# Side-chain recognition between a minibinder and TATA-box-binding protein

The target was TATA-box-binding protein from a Thermoplasmatales archaeon.

Target sequence: MVDIELENVVVSAHLLEEVNLKEISQAIPDSKYDPDEFPGVSMLLDYPRVAVIILTSGKVVCTGAKSLEEAKDAIGILIKRLKEHGFKVNESPKINVQNVVASANLGKEIDFEKVKKNVGEKVEYIPEEFPGLIYKHPNTTVLLFKSGKIVCTGGISEKEVKESIEKVVMEIS

Starting minibinder: MTIYEQLIAMVEQAKKEARTVKELFIKINDAATILMVLHDLTPKQAQKLAEKGWKYAHKNFGITDEEWGNMFMN

Computed backbone of the complex, before any changes:
């Protein structure tokens, strides 16, 4: 069995009706808004430490949490802050998990030639473009590095990314 | 600005902000996810954007194969 660490959980929620981003940026002094560079207001929260992007649609994206519970806590804090600055906020939003990143260490080097032989149709490896072997799992992307390090991204739950890593480890054994 | 041009701009900003390759990798994946939400892309489209971001960073930022391979376990 390989030890798997959650590295990042990204969620979204529809917190506001369609909004004027300049108005939001003016109300929240620690926020950043440059519409010529990106059509969203960004800000940091401290506890938990996460980054938040507020979009014109009223959707928000929260990144940097290490668990879904941290991400949910961050959304609750964001709701409170928006209300304190006078915005009408959906206080019971559906929170959508948009991406989960996890990592693992096999503890030994990975032989890419053996991997390609065993599961070659599922992998992309173009070392001139990127040193990682890109393993296309059904709903996730699993990166393998010759060092034995493994990274899974694109999942929508902790269980899914852990299962993806475990299955890939078994398939390349 | 195309979605790809938006991705590249976000990756360049991530390079300025990130202190480690791990942080950069996470920020690149964040960029793809944010663009997915912004533009109502499918998960497969977002994963392709992330891959383009990783490849762009590898080509343009002088990140070695070893640095990528060790980014999470150091």
């Amino acid at each position: 069995m390989v030890d798997i660490e959650l590295e990042n959980v990204v969620v979204s929620a529809h917190l506001l009706e369609e909004v004027n981003l300049k108005e939001i940026s003016q109300a929240i002094p620690d926020s950043k808004y440059d519409p010529d560079e990106f059509p969203g207001v960004s800000m940091l929260l401290d506890y938990p430490r996460v980054a938040v992007i507020i979009l014109t649609s009223g959707k928000v994206v929260c990144t940097g949490a290490k668990s879904l519970e941290e991400a949910k806590d961050a959304i609750g804090i964001l709701i409170k802050r928006l209300k304190e600055h006078g915005f009408k906020v959906n206080e019971s939003p559906k929170i959508n998990v948009q991406n989960v990143v996890a990592s693992a260490n096999l503890g030994k080097e990975i032989d890419f030639e053996k991997v390609k032989k065993n599961v070659g149709e599922k992998v992309e490896y173009i070392p001139e473009e990127f040193p990682g072997l890109i393993y296309k799992h059904p709903n996730t992307t699993v990166l393998l590095f010759k060092s034995g390090k493994i990274v899974c991204t694109g999942g929508i739950s902790e269980k899914e990314v852990k299962e993806s890593i475990e299955k890939v480890v078994m398939e390349i054994s | 600005m195309t979605i790809y041009e938006q991705l590249i701009a976000m990756v360049e900003q991530a390079k300025k902000e990130a202190r480690t390759v791990k942080e950069l990798f996470i920020k690149i994946n964040d960029a793809a996810t944010i663009l997915m939400v912004l533009h109502d892309l499918t998960p497969k489209q977002a994963q392709k954007l992330a891959e383009k971001g990783w490849k762009y960073a590898h080509k343009n930022f002088g990140i070695t194969d070893e640095e990528w391979g060790n980014m999470f376990m150091n």

All structures and binding effects described here were computed, and none was measured.

## Helix 2 and the target's strands

The first step, N29D, gave a better predicted binder and was kept. In the binder's helix 2, Asn29 had hydrogen-bonded to target Thr153. Aspartate retained that bond and added one to target Asn99, as did the binder's nearby Thr33. A carboxylate is a strong acceptor and probably suited these polar partners, although binder Asp30 lost its bond to target Thr63.

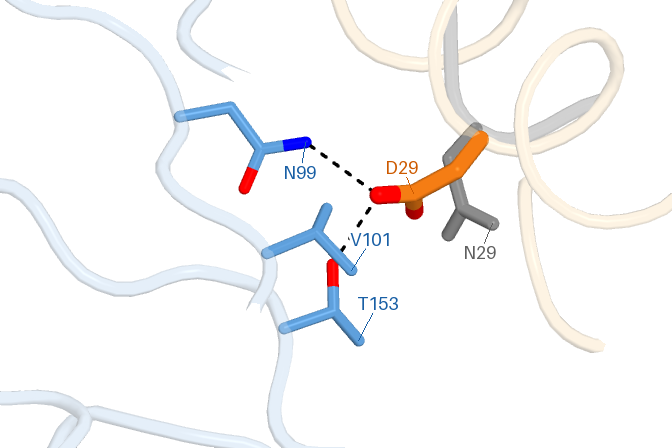
N29D is shown beside target Asn99, Val101 and Thr153, with the old side chain gray, the new one orange and target residues blue. Only one of the repeated predictions is pictured each time, with dashes for its possible hydrogen bonds; only those that persist from model to model count as bonds in the text.

## Helix 3 and the acidic loop

The predicted effect of H58Y was positive, and it was carried forward. His58, in binder helix 3, had rested against target Phe130 and Pro131. Tyrosine covered both, extended to Glu129 and hydrogen-bonded to the backbone of Pro127, plausibly anchoring this target loop more firmly.

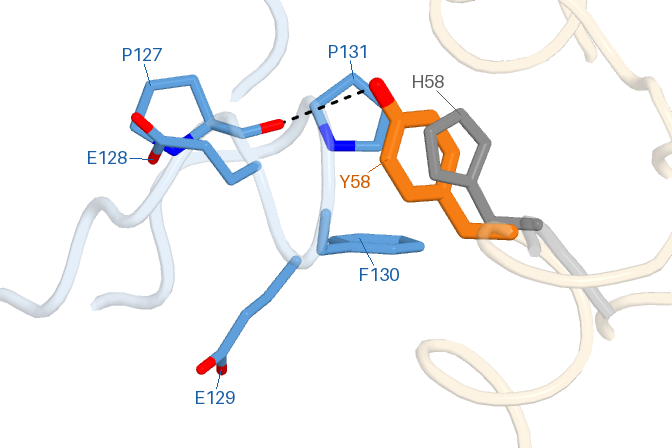
H58Y is shown with the target loop from Pro127 to Pro131.

K55Q made a poorer predicted binder and was dropped. The binder's Lys55 had formed salt bridges with target Glu124 and Glu129. Glutamine still lay against Glu129 but was neutral, which suggests that the charge pairing had mattered.

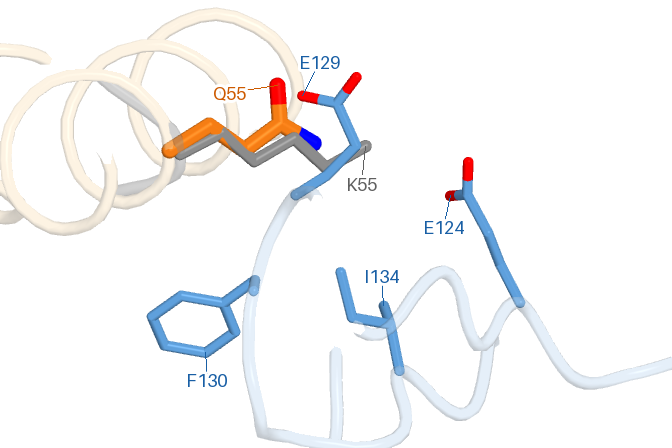
K55Q is shown near target Glu124, Glu129, Phe130 and Ile134.

Y58E was predicted to be damaging, so tyrosine stayed. Glutamate touched target Glu129 and Phe130 but gave up Pro131 and the backbone bond to Pro127. It also brought negative charge to an already acidic loop, a likely further cost.

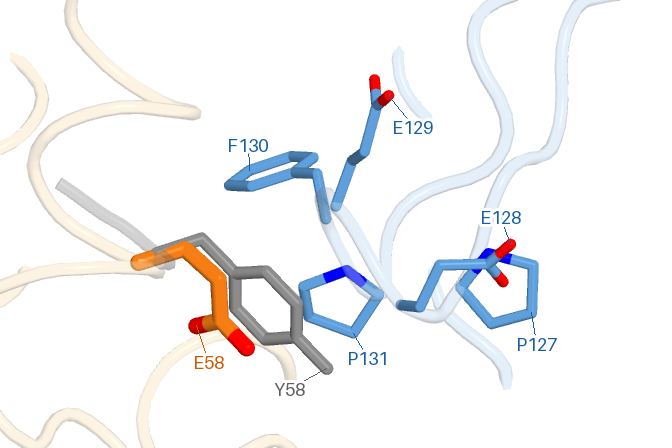
Y58E is shown alongside target Pro127, Glu128, Glu129, Phe130 and Pro131.

K59N was predicted to be tolerated, with no clear gain, and was not adopted. The binder's Lys59 had leaned on target Glu129 without a salt bridge, whereas asparagine hydrogen-bonded to that residue's backbone. One modest interaction apparently stood in for another.

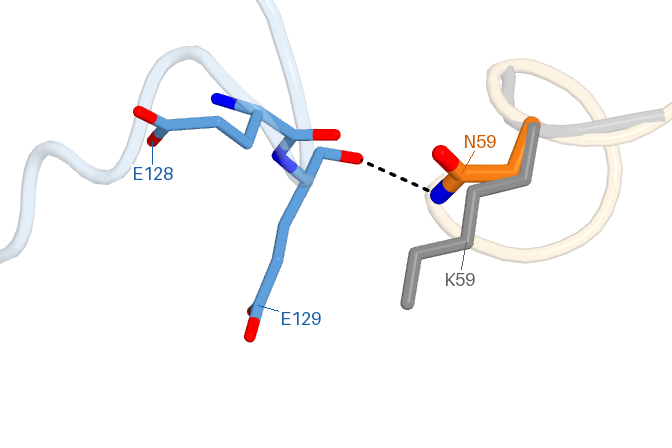
K59N is shown next to target Glu128 and Glu129.

## Polar and nonpolar sites along helix 2

K22E produced a much poorer predicted binder than the best design so far and was discarded. Binder Lys22 had paired with target Glu7, despite lying near the like-charged Lys66. Glutamate made no lasting contact with either. The reversal probably turned the attraction to Glu7 into repulsion.

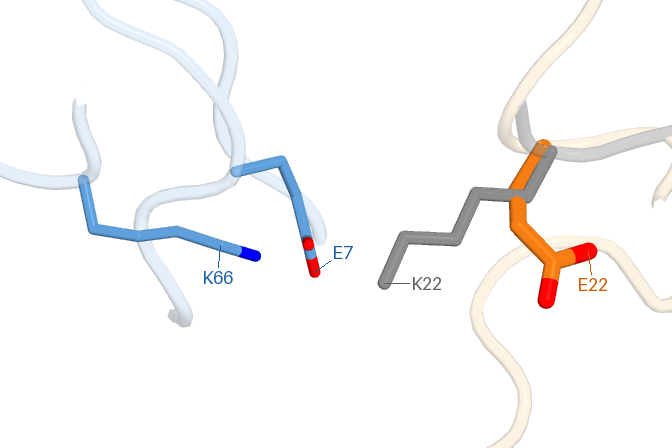
K22E is shown with target Glu7 and Lys66.

The predicted effect of T33Y was neutral, and threonine was retained. Binder Thr33 had touched target Val10, Gln98 and Asn99, with a hydrogen bond to the last. Tyrosine lost Val10 and the bond, but small gains elsewhere, such as binder Val37 reaching target Lys59, may have compensated.

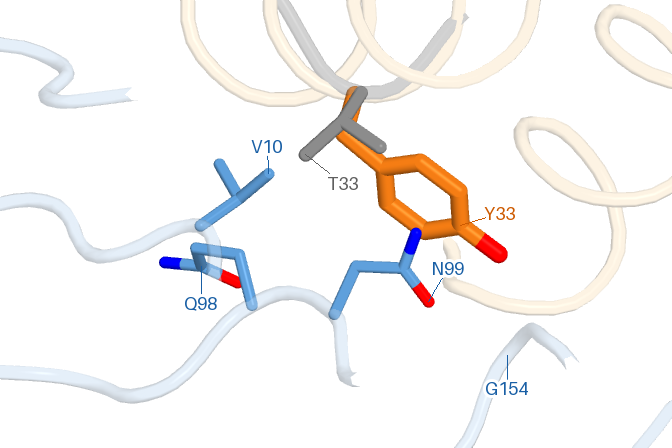
T33Y is shown among target Val10, Gln98, Asn99 and Gly154.

D30L was predicted to be severely damaging and was rejected. Binder Asp30 had hydrogen-bonded to target Asn8 while sitting against Thr63. Leucine, similar in shape but nonpolar, kept only the Thr63 contact, and the binder's Thr33, Ile34 and Leu38 each lost some packing. The aspartate seemed both to satisfy Asn8 and to help seat the helix.

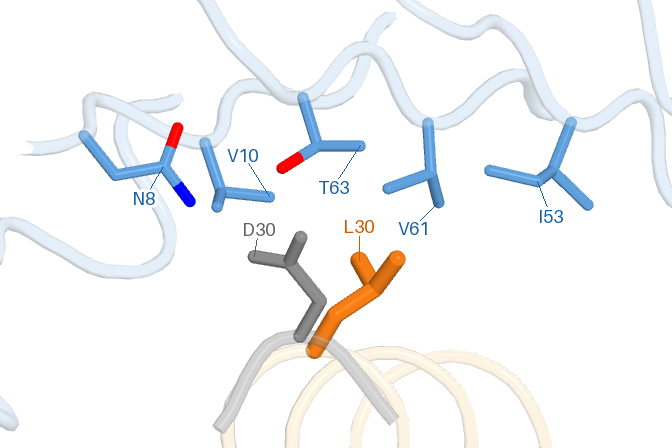
D30L is shown facing target Asn8, Val10, Ile53, Val61 and Thr63.

V37F had a strongly negative predicted effect and was also left out. Binder Val37 had fitted against target Val61 and Gln98. Phenylalanine kept Val61 and reached Ser12 and Leu55, but left Gln98. Nearby, binder Asp40 lost its salt bridge to target Lys59, and binder Met36 and Ile34 lost contacts too. The ring was probably too bulky for its neighbours to stay in place.

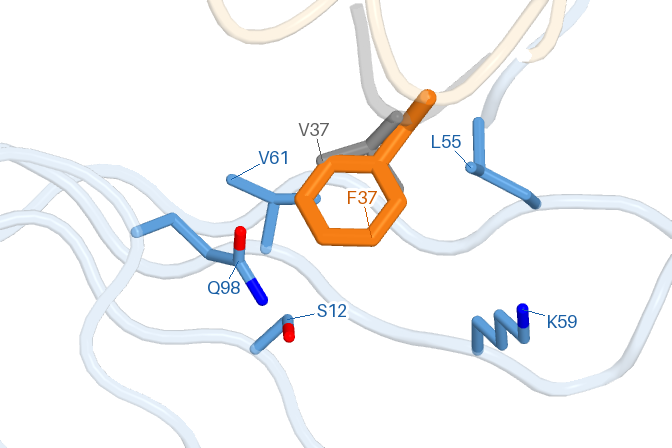
V37F is shown with target Ser12, Leu55, Lys59, Val61 and Gln98.

## Helices 3 and 4 around target Phe130 and Pro138

With W54V the design became a poorer predicted binder, and tryptophan remained. Trp54, in binder helix 3, had spanned target Phe130, Leu143 and Thr153, while valine reached only Phe130. Binder Asp29 also lost its bond to Thr153. The broad indole ring seemed necessary to bridge the target's loop and strands.

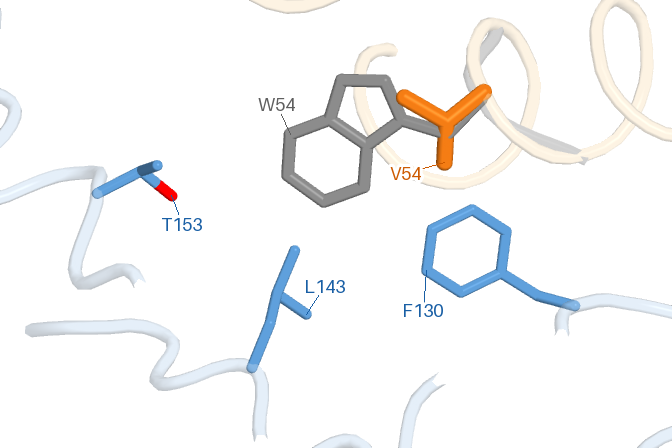
W54V is shown against target Phe130, Leu143 and Thr153.

For K44Y, the predicted effect was strongly negative, so the edit was set aside. Lys44, early in binder helix 3, had hydrogen-bonded to the backbone of target Pro138, and tyrosine found no stable partner. A flexible amine is well suited to reaching a backbone carbonyl, though this loss hardly explains so large a penalty.

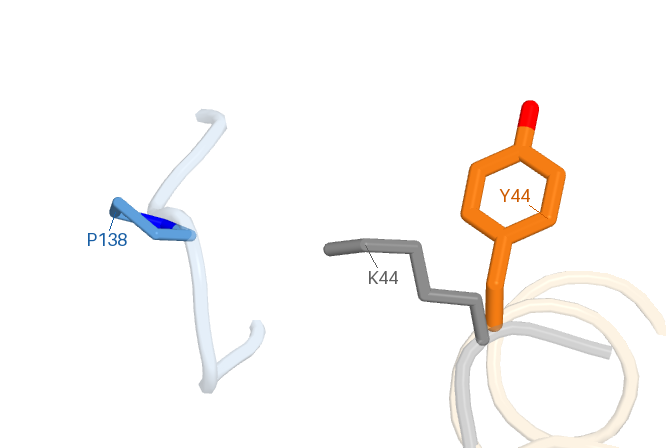
K44Y is shown near target Pro138.

W68I, in binder helix 4, gave a far poorer predicted binder and was not kept. Like tryptophan, isoleucine touched target Phe130 and Pro131, and it even added Phe145, while binder Glu51 left target Ile134. These contacts do not account for the outcome. The larger ring may have filled the space better or supported the binder's own fold.

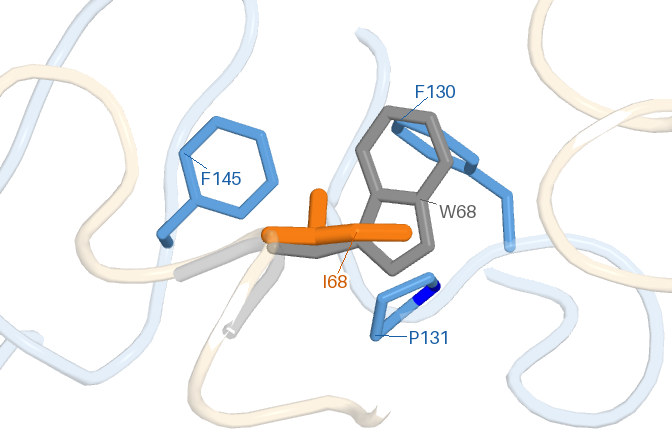
W68I is shown beside target Phe130, Pro131 and Phe145.

## The site opposite target Glu7

K22H was predicted to be damaging, and lysine stayed. Histidine, shorter and mostly uncharged, only grazed target Glu7 where the binder's lysine had formed a salt bridge. It did less harm than glutamate had, consistent with a site that preferred positive charge and most disfavored negative charge.

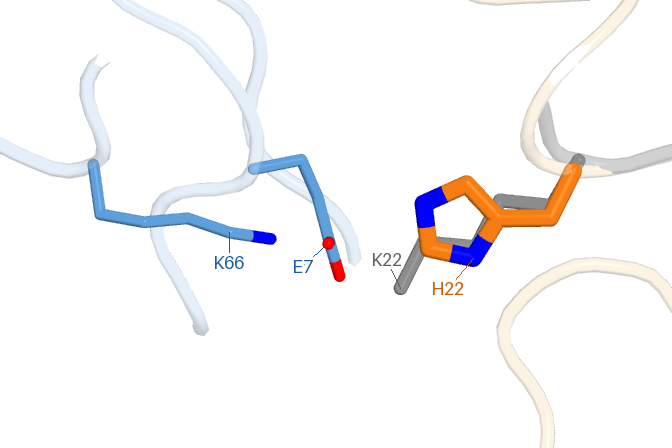
K22H is shown opposite target Glu7 and Lys66.

## Helix 3 and the target backbone

P43K was predicted to be advantageous and joined N29D+H58Y in the best design so far. Pro43, at the start of binder helix 3, had made no sustained contact with the target. Lysine reached across to hydrogen-bond with the backbones of target Gln98 and Gly154, probably giving an idle position a useful grip.

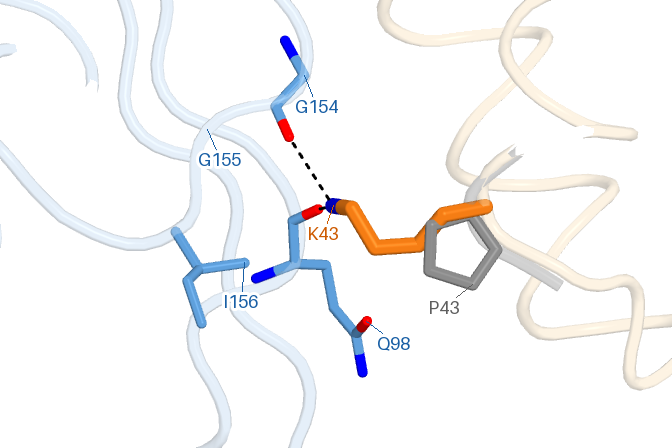
P43K is shown with target Gln98, Gly154, Gly155 and Ile156.

Y58N was neither a better nor a poorer predicted binder, and tyrosine was kept. Asparagine lost target Pro131 and the bond to Pro127, but stayed against Phe130 and bonded to the backbone of Glu129. Tyrosine and asparagine both hydrogen-bonded to this loop's backbone, whereas histidine and glutamate did not, so such a bond may have mattered more than an aromatic ring.

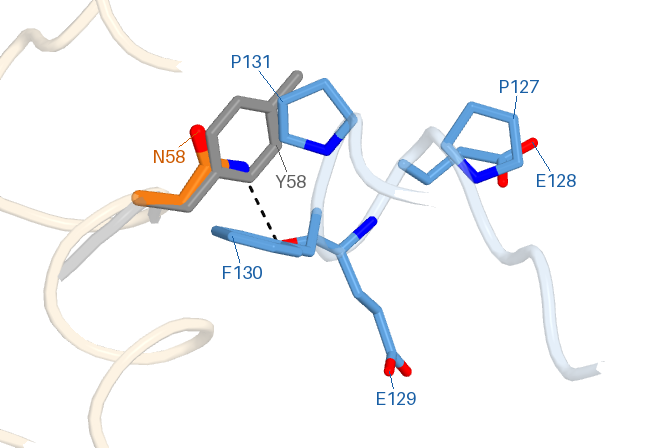
Y58N is shown along the target loop from Pro127 to Pro131.

## Helices 2 and 3 near target Asn8 and Thr141

I26L was predicted to be tolerated without benefit and was not carried forward. In binder helix 2, Ile26 had touched target Asn8, and leucine touched Val101 instead. The two isomers apparently offered equivalent packing.

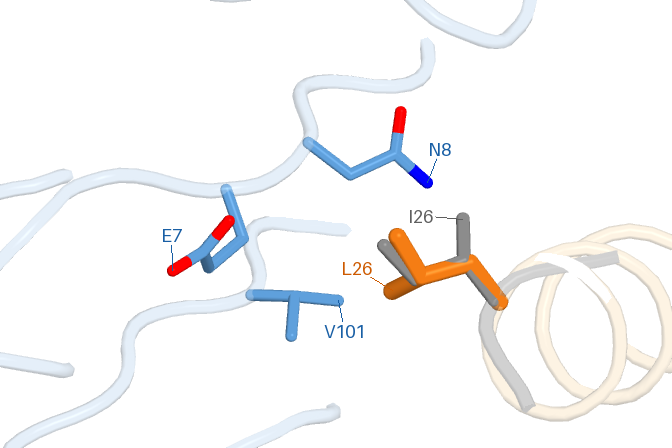
I26L is shown near target Glu7, Asn8 and Val101.

The predicted effect of Q47Y was negative, and glutamine was retained. Gln47, in binder helix 3, had only brushed target Thr141. Tyrosine lay against target Asn139 and Gly154 and hydrogen-bonded to their backbones, while binder Thr33 lost its bond to target Asn99. That loss may have contributed, but the contacts give no clear explanation.

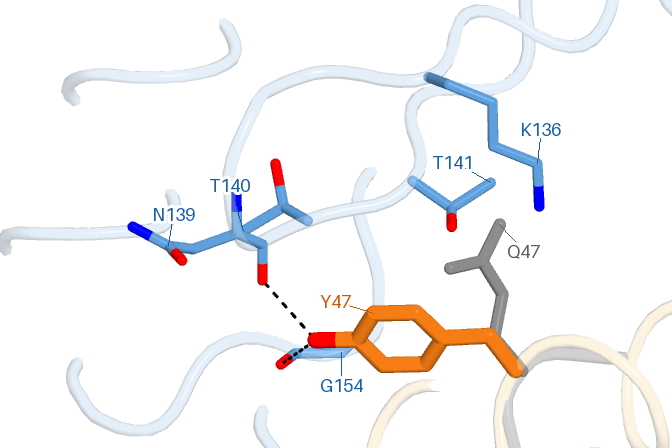
Q47Y is shown among target Lys136, Asn139, Thr140, Thr141 and Gly154.

## The whole interface

The best design overall carried N29D+P43K+H58Y. It was a far better predicted binder than the starting design, and its interface was modelled with confidence.

Final minibinder: MTIYEQLIAMVEQAKKEARTVKELFIKIDDAATILMVLHDLTKKQAQKLAEKGWKYAYKNFGITDEEWGNMFMN

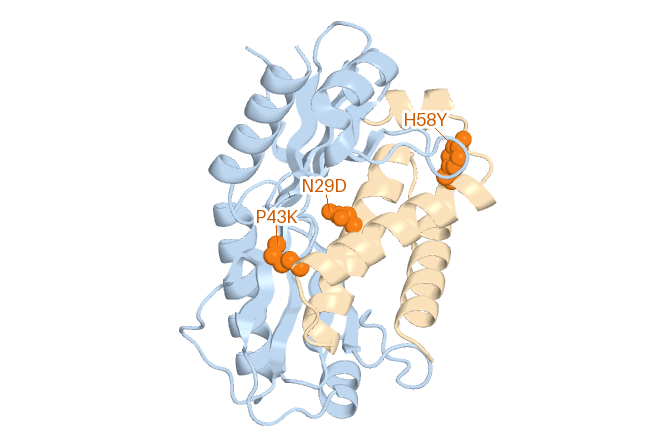
The final complex is shown with the target pale blue, the binder pale orange and the side chains that differ from the start as orange spheres.

The predictions favored a binder that combined close nonpolar fit with well-placed polar groups. In helix 2, they called for lysine at 22 opposite target Glu7, aspartate at 29 and 30 for target Asn99 and Asn8, and a compact valine at 37 against target Val61. Tryptophan was preferred at binder positions 54 and 68, around target Phe130.

In helix 3, the predictions favored lysine at 55 for the target's glutamates, and at 43 and 44 for its backbone. Position 58 did best with a neutral side chain able to bond to the loop backbone, either tyrosine or asparagine. Binder positions 26, 33 and 59 accepted the alternatives tried.

The changes to avoid, by these predictions, were acids at binder positions 22 and 58, loss of positive charge at 22, 44 or 55, a nonpolar residue at 30, bulky rings at 37 or 47, and small aliphatic replacements for either interface tryptophan.